A phenylalanine on one of the target's helices sits at the heart of this site, with a strip of mostly nonpolar strand residues to one side and a loop carrying a proline and an arginine to the other. The target is a bacterial protein of the bifunctional nuclease family, and the binder is a helical minibinder of 84 residues. Nothing here has been tested at the bench: structures and effects on binding alike come from computation.

The target's sequence: MVIEFKPRKVALDPVTQSPIVLLVDLQDKKMIPIWLGHAEANAIFVAMEHIQAPRPMTHDLMKNTLGELGAKLLRIEINDLRDRTYYATMYLKHRKTVIGIDSRPSDAIALALRCAAPIYVTEDVLAKTTVVDLTQEIEEGDRLLEILKSLEPDDFGKYKM

The starting binder: QSREEHDKQAVKYHLPMLKFQKEMKWDPKEAGLEALQDMENELSEEALKTPEFLEFKRVAYEAEVMEDYDKLIEATEKQLELYQ

Predicted structure:
């Protein structure tokens, strides 16, 4: 039903000029791209690189607030894809209750990284999105460009997708 | 944490961020002005009066093209030299 993924890299999609986060499963077999806005890309990059701001940023503040209220982020799930929009749910535990909260995948990922919470993708979403097979032999230095080519239909000569 | 250490961290944060934003081809004017605002919110009055900060501020206001990222990054590095 769900497969665990982790963010591997934030890269620039050369066709759309939008940042993407590349999520890879734990066996390094499958990769999916999630397109981001600039602010969301910053938040994810900061967390992945362990860059410490002088003051808590929005997602740091969210983590601190949850901690002070006695809530724990259990996991996030990227669990729907409708009209080219990904949806996520953050699952929080507070006392004996589990609460599901709707979230943009970008905010859920940024918070999950800070909280060290697992990131899941449902099989339903995987069936609806492009999945890159990482079991092919790919040189490390060229992998991003080749992966991005496989995610965009530039092989068809069309840029209006 | 000492005032000097806080000033150093307030500048140091922006070096990897400006490099990342350059890679993502963000508008250098927007990136520079955002960094400037963050620095103005966090730096001590002493740090805000340094020639190195004032040069960063000038570069941020004048940034227009992708090549201006190199000036923003250099000006950030010059500020960091104050705290070695």
């Amino acid at each position: 039903m769900v497969i665990e993924f982790k963010p591997r890299k934030v890269a620039l999609d050369p066709v759309t000029q939008s940042p993407i986060v590349l999520l890879v499963d734990l066996q390094d077999k499958k990769m999916i791209p999630i397109w981001l806005g600039h602010a969301e890309a910053n938040a994810i990059f900061v967390a992945m690189e362990h860059i410490q701001a002088p003051r808590p940023m929005t997602h740091d503040l969210m983590k601190n607030t949850l901690g002070e209220l006695g809530a724990k982020l259990l996991r996030i799930e990227i669990n729907d894809l409708r009209d080219r929009t990904y949806y996520a749910t953050m699952y929080l535990k507070h006392r004996k209750t589990v609460i599901g909260i709707d979230s943009r995948p970008s905010d859920a990922i940024a918070l999950a990284l800070r909280c060290a919470a697992p990131i899941y993708v449902t099989e339903d979403v995987l069936a609806k999105t492009t999945v890159v097979d990482l079991t092919q032999e790919i040189e490390e230095g060229d992998r991003l460009l080749e992966i991005l080519k496989s995610l965009e239909p530039d092989d068809f000569g069309k840029y209006k997708m | 944490q000492s005032r000097e250490e806080h000033d150093k961290q307030a500048v140091k944060y922006h070096l990897p961020m400006l490099k990342f934003q350059k890679e993502m081809k963000w508008d250098p004017k927007e990136a520079g002005l955002e960094a400037l605002q963050d620095m103005e919110n966090e730096l001590s009055e002493e740090a805000l009066k340094t020639p190195e900060f004032l040069e960063f501020k000038r570069v941020a206001y004048e940034a227009e093209v992708m090549e201006d990222y190199d000036k923003l990054i250099e000006a950030t590095e010059k500020q960091l030299e104050l705290y070695q």

That phenylalanine is the target's Phe45, and the binder lays its first helix across it. Each mutant is made from, and compared with, the best design so far, called the incumbent.

Would p.Pro16Ala, p.Lys25Gly and p.Trp26Phe together strengthen the binder's grip? No, the predicted grip is far weaker. In the first helix, Ala16 only grazes the target's Ile51, against which proline rests. In the following loop, Gly25 has no side chain to reach the target's Leu12, and Phe26 meets the target's Pro19 and His38 but cannot make tryptophan's hydrogen bond to His38. The salt bridge from the binder's Glu42 to the target's Arg55 also goes. No single mutation can be blamed from this mutant alone.

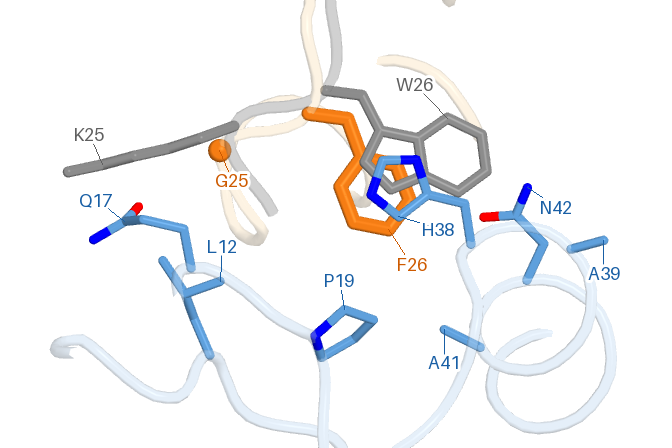
The binder's p.Trp26Phe and p.Lys25Gly near the target's Leu12, Pro19 and His38, with old side chains gray, new ones orange and target residues blue. In every panel, a dashed line is a polar contact in that particular model; some don't hold up in repeat predictions, and the text doesn't count them.

What's the binding verdict on p.Gln9Glu with p.Met17Trp? Unfavorable: predicted binding is much weaker, and no reliable bound arrangement emerges. In the incumbent, Gln9 hydrogen-bonds to the backbone of the target's Gln52 and Ala53, while Met17 lies against the target's Asn42, Phe45 and Val46. Glutamate brings a charge and cannot donate a hydrogen bond, and tryptophan may be too bulky. Either could be responsible.

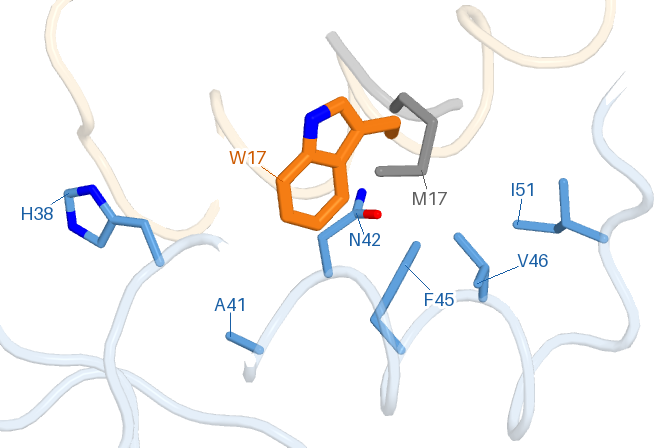
The binder's p.Met17Trp beside the target's Asn42, Phe45 and Val46.

Is a mutant with p.Met17Gln, p.Gln21Glu and p.Lys25Phe a stronger binder than the incumbent, or a weaker one? A far weaker one by prediction, with no trustworthy placement on the target. Position 17 turns polar beside the target's nonpolar Phe45 and Val46, position 21 gains a charge near the target's Asn42, and a rigid ring replaces the lysine lying on the target's Leu12. Their separate costs are unknown.

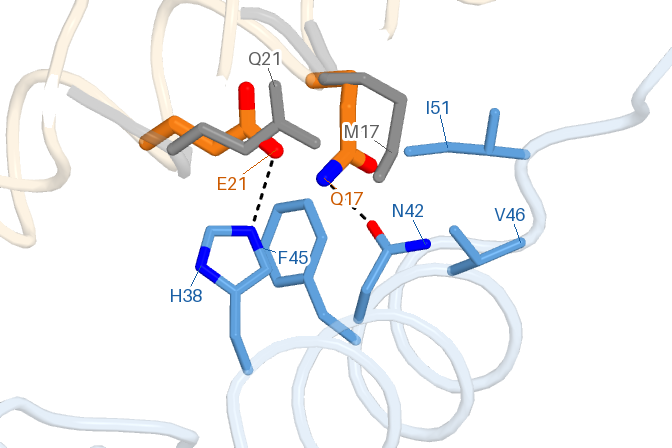
The binder's p.Met17Gln and p.Gln21Glu near the target's Asn42, Phe45 and Val46.

After p.Ala10Val and p.Trp26Thr, does the binder hold the target more or less avidly? Apparently neither; computed binding looks unchanged, and the incumbent stays. The small Thr26 hardly reaches the target's His38, giving up tryptophan's hydrogen bond and packing. Meanwhile Val10 settles on the target's Pro54, which alanine only brushes, and the binder's Gln21 gains a hydrogen bond to the target's Asn42. Gains and losses may cancel.

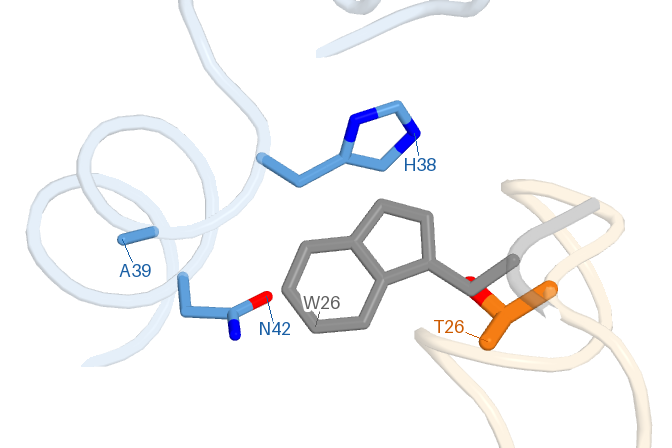
The binder's p.Trp26Thr near the target's His38 and Asn42.

Would p.Phe20Tyr with p.Met24Ala be a gain or a loss for binding? A large predicted loss, leaving the bound position uncertain. The incumbent's Phe20 nestles among the target's Val10, Ala41, Asn42 and Phe45, and Met24, a helical turn along, covers the target's Val10, Ala11, Leu12 and Pro19. Adding a hydroxyl to one while cutting the other to a methyl plausibly disrupts a continuous nonpolar patch.

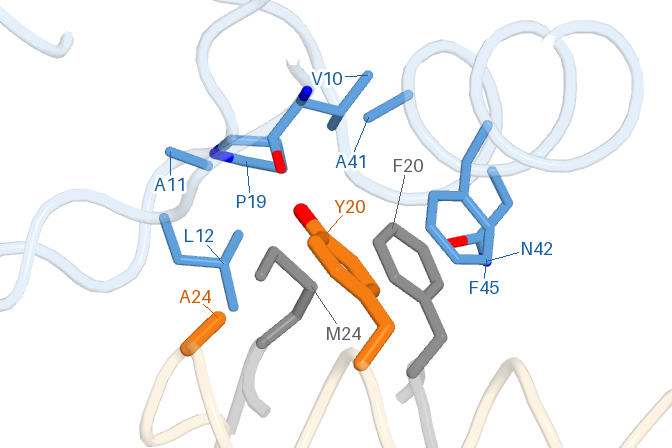
The binder's p.Phe20Tyr and p.Met24Ala facing the target's Val10, Leu12, Pro19 and Phe45.

Does binding rise after p.Pro16Met and p.Trp26Leu? No, it is predicted to fall. Met16 still rests on the target's Ile51. Leu26 keeps contact with the target's His38 but loses the hydrogen bond and the reach to Asn42. Farther off, the binder's Ala10 gains the target's Pro54, while the salt bridge to the target's Arg55 breaks. The cost cannot be divided between the mutations.

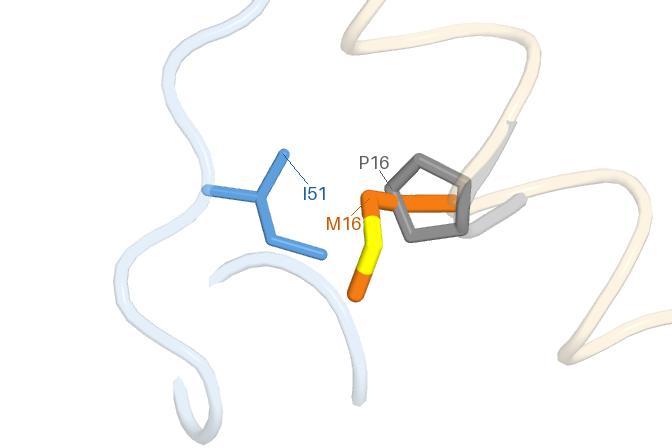
The binder's p.Pro16Met beside the target's Ile51.

Would p.Tyr13Phe, p.Phe20Val and p.Glu42Gln tighten the binder's hold? No, the modelled hold is far weaker, and the binder finds no dependable position. Position 13, which lies on the target's Ile51, Ala53 and Pro54, sheds its hydroxyl. Valine probably leaves a gap where the ring at 20 meets the target's Phe45, and Gln42 lacks the charge to pair with the target's Arg55. The culprit is not isolated.

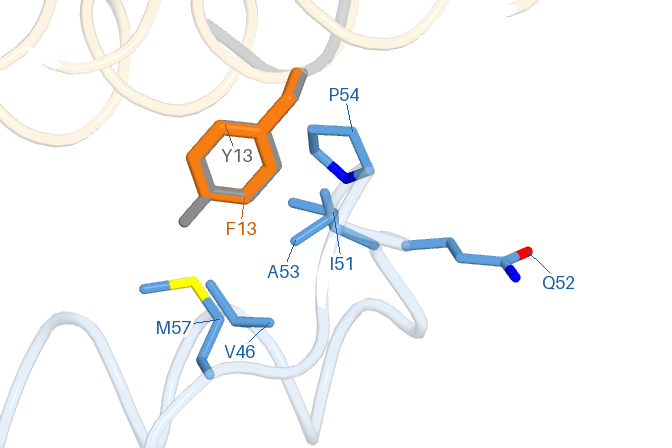
The binder's p.Tyr13Phe, with the mutant laid onto the earlier design's pose, near the target's Ile51, Ala53 and Pro54.

What's the verdict on p.Met17Leu? Favorable: predicted binding is stronger, and this mutant becomes the incumbent. Leucine actually touches less, keeping the target's Asn42 but not Phe45 or Val46. Earlier in the same helix, however, the binder's His6 and Ala10 now pack against the target's Pro54. A compact, helix-friendly side chain may let the whole helix seat better.

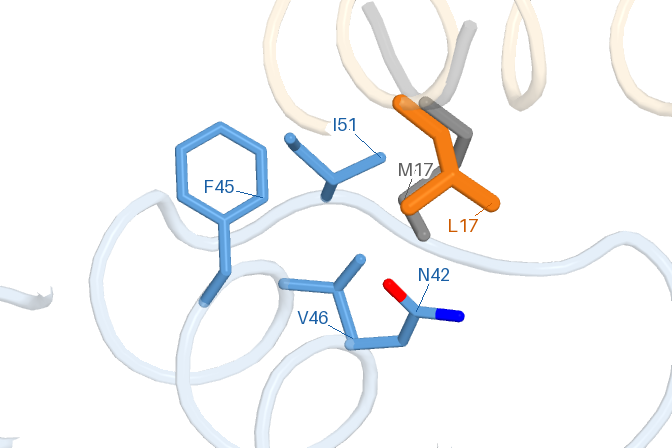
The binder's p.Met17Leu beside the target's Asn42, Phe45 and Val46.

Which better describes the p.Glu42Phe mutant, stronger than the incumbent or weaker? Neither; it is predicted to bind about equally, so glutamate stays. From the second helix, phenylalanine keeps the packing on the target's Pro54 and Arg55 and adds Met57. It forfeits the salt bridge, and the binder's Tyr13 slips off the target's Pro54. Nonpolar contact seems able to stand in for the charge pair.

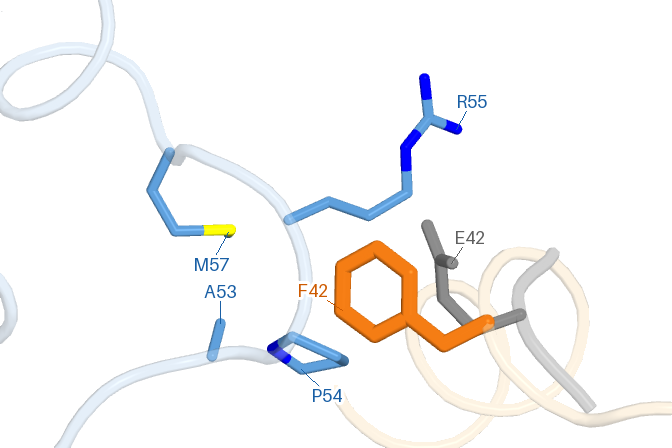
The binder's p.Glu42Phe near the target's Pro54, Arg55 and Met57.

With p.Gln9Asn, is the target bound more or less avidly? Less avidly, the prediction suggests. Asparagine keeps the amide but is one methylene shorter. The hydrogen bonds to the backbone of the target's Gln52 and Ala53 vanish, and packing on Ala53 and Pro54 dwindles to a faint touch on Pro54. The side chain appears too short to reach this loop.

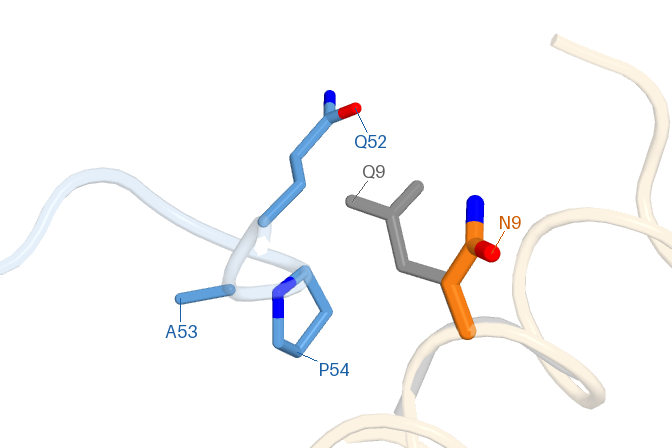
The binder's p.Gln9Asn facing the target's Gln52, Ala53 and Pro54.

Would p.Phe20Tyr on its own be a gain or a loss? A large computed loss. The ring still meets the target's Val10 and Phe45 but trades Ala41 for Asn42, and the binder's Tyr13 loses the target's Pro54. The hydroxyl is the only chemical difference, so the pocket likely has no room or partner for it. This could also account for the earlier loss alongside p.Met24Ala.

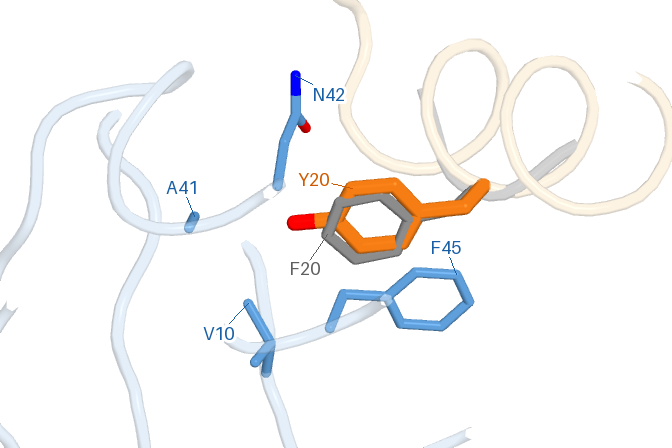
The binder's p.Phe20Tyr among the target's Val10, Ala41, Asn42 and Phe45.

Does binding rise after p.Trp26Phe and p.Glu74Ala? Yes, it rises in the prediction, and both mutations enter the incumbent. The outgoing Trp26 packs against the target's His38 and Asn42, by now without a hydrogen bond. Phe26 lies on the target's Pro19 and His38 instead, and the binder's Gln21 hydrogen-bonds to the target's Asn42. Position 74, in the fifth helix, has no lasting target contact in either form. The smaller ring is the more obvious explanation, but an indirect effect of Ala74 remains possible.

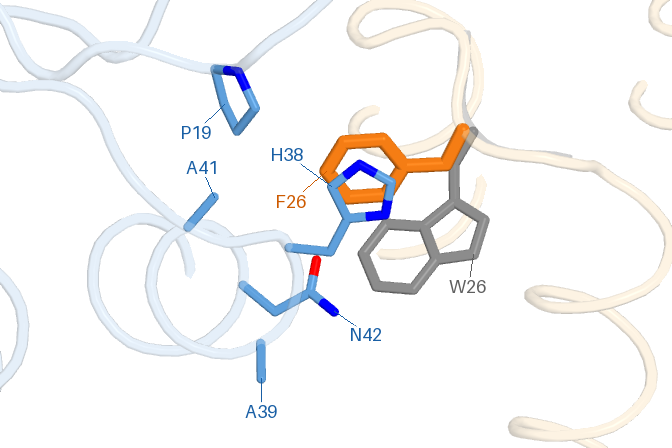
The binder's p.Trp26Phe near the target's Pro19, His38 and Asn42.

Would p.Pro16Ala with p.Gln21His improve the grip? No, the expected grip is much weaker. Locally little changes: Ala16 still touches the target's Ile51, and His21 preserves the hydrogen bond to the target's Asn42. Elsewhere the binder's Gln9 stops packing on the target's Ala53, as does its Glu42 on the target's Arg55, hinting at a shift along the target's loop.

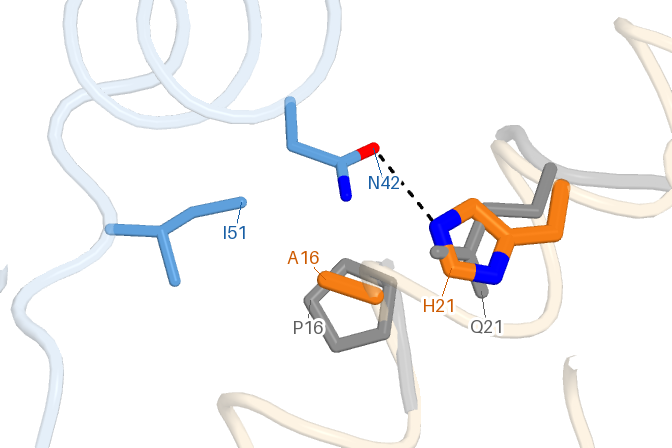
The binder's p.Pro16Ala and p.Gln21His beside the target's Ile51 and Asn42.

What's the binding verdict on p.Pro16Ala alone? Unfavorable: predicted binding is far weaker, so the previous loss does not require His21. Contact with the target's Ile51 survives, but the same distant packing disappears, and the binder's Tyr13 also leaves the target's Gln52. Proline often bends a helix, and here it may set the shape that presents neighboring residues to the target's loop. That fits the losses in every mutant that replaces it, including the one with methionine.

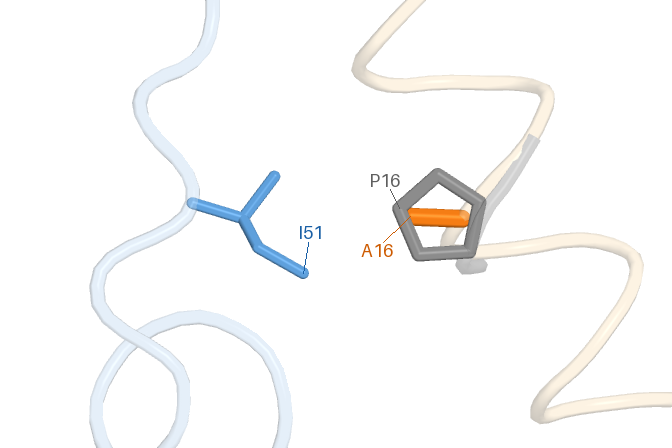
The binder's p.Pro16Ala beside the target's Ile51.

Do p.Phe20Trp and p.Lys25Ser make a stronger binder or a weaker one? A much weaker one, as modelled. Trp20 keeps the target's Val10, Ala41 and Phe45 and adds Asn42, and the binder's Met24 gains the target's Pro19. Ser25 only skims the target's Leu12, on which lysine rests. These contacts hardly explain so large a drop, though an oversized ring or the shortened loop side chain could contribute.

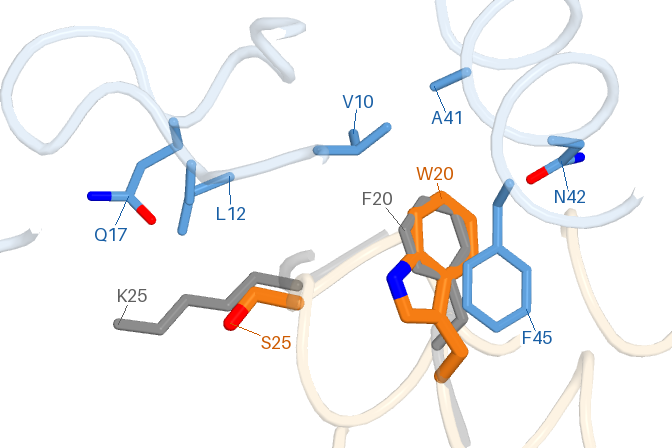
The binder's p.Phe20Trp and p.Lys25Ser near the target's Val10, Leu12 and Phe45.

After p.Asp38Met, does the binder bind more or less avidly? Apparently neither; predicted binding is about the same, and aspartate is kept. Methionine reaches from the second helix to the target's Met57, where aspartate makes no lasting contact. As with p.Glu42Phe, touching this residue brings no evident reward, perhaps because it lies at the rim of the site.

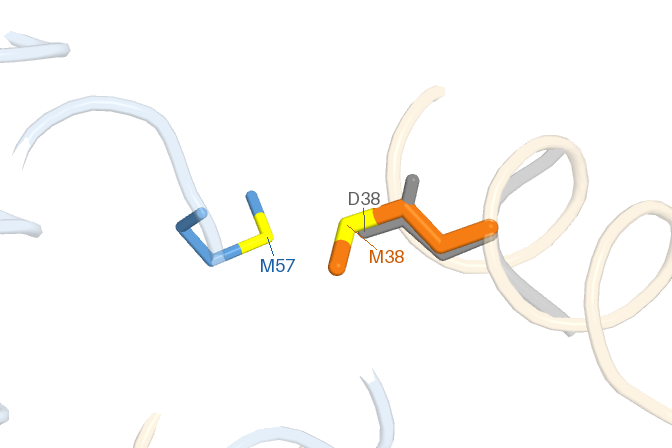
The binder's p.Asp38Met beside the target's Met57.

Would p.Gln1Met, p.Gln9Ile and p.Ala31Ser together be a gain or a loss? A predicted gain, and all three pass into the incumbent. Ile9 gives up glutamine's hydrogen bonds to the target's backbone but packs along the target's Gln52, Ala53 and Pro54, while the binder's Tyr13 lets go of Gln52. Met1 only brushes that same Gln52, and position 31 stays clear of the target. A nonpolar fit at 9 is a plausible source of the gain, but it is never tested alone.

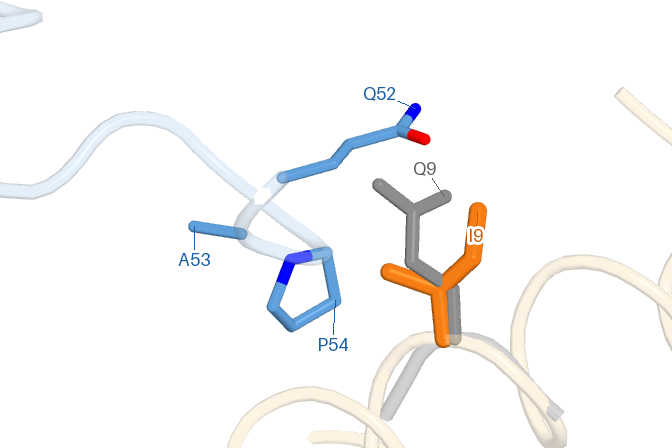
The binder's p.Gln9Ile against the target's Gln52, Ala53 and Pro54.

The best design overall carries p.Gln1Met, p.Gln9Ile, p.Met17Leu, p.Trp26Phe, p.Ala31Ser and p.Glu74Ala. It is predicted to bind far better than the starting design, and its interface is modelled with confidence.

Its sequence: MSREEHDKIAVKYHLPLLKFQKEMKFDPKESGLEALQDMENELSEEALKTPEFLEFKRVAYEAEVMEDYDKLIAATEKQLELYQ

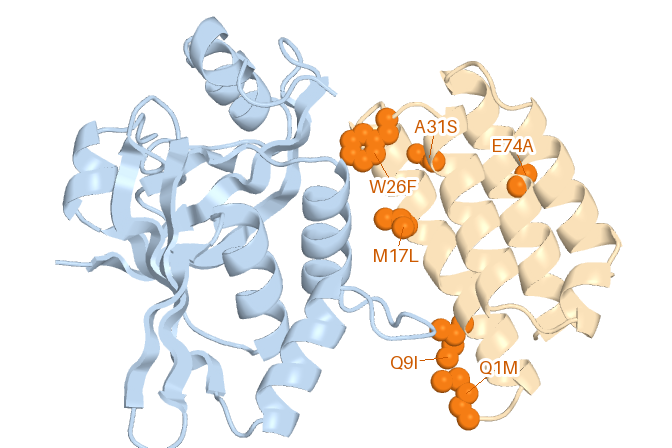
The whole final complex, with the target pale blue, the binder pale orange and side chains that differ from the start as orange spheres.

What, then, does this target want from a binder? The predictions favor a closely fitted, largely nonpolar helical face. At its center, the binder's Phe20 sits against the target's Val10, Ala41 and Phe45, with the compact Leu17 beside the target's Asn42. The binder's Pro16, over the target's Ile51, seems to matter for shape as much as for contact. His6, Ile9, Ala10 and Tyr13 of the binder surround the target's Pro54, and position 9 appears to need an uncharged side chain that fills the gap to that loop.

At the other end, the favored design lays Met24 and Lys25 on the target's strand around Leu12, and Phe26 on the target's Pro19 and His38, although these positions are only changed in combination. Its Gln21 hydrogen-bonds to the target's Asn42. Its Glu42 pairs with the target's Arg55, but phenylalanine serves about as well there.

The clearest changes to avoid, by prediction, are tyrosine at binder position 20, alanine at 16 and asparagine at 9. Mutants with valine or tryptophan at 20, tryptophan or glutamine at 17, or any replacement of Lys25 also fare badly, though always alongside other mutations. Extra contact with the target's Met57 earns no clear benefit: the predictions favor a good fit at the center over a wider reach at the edge.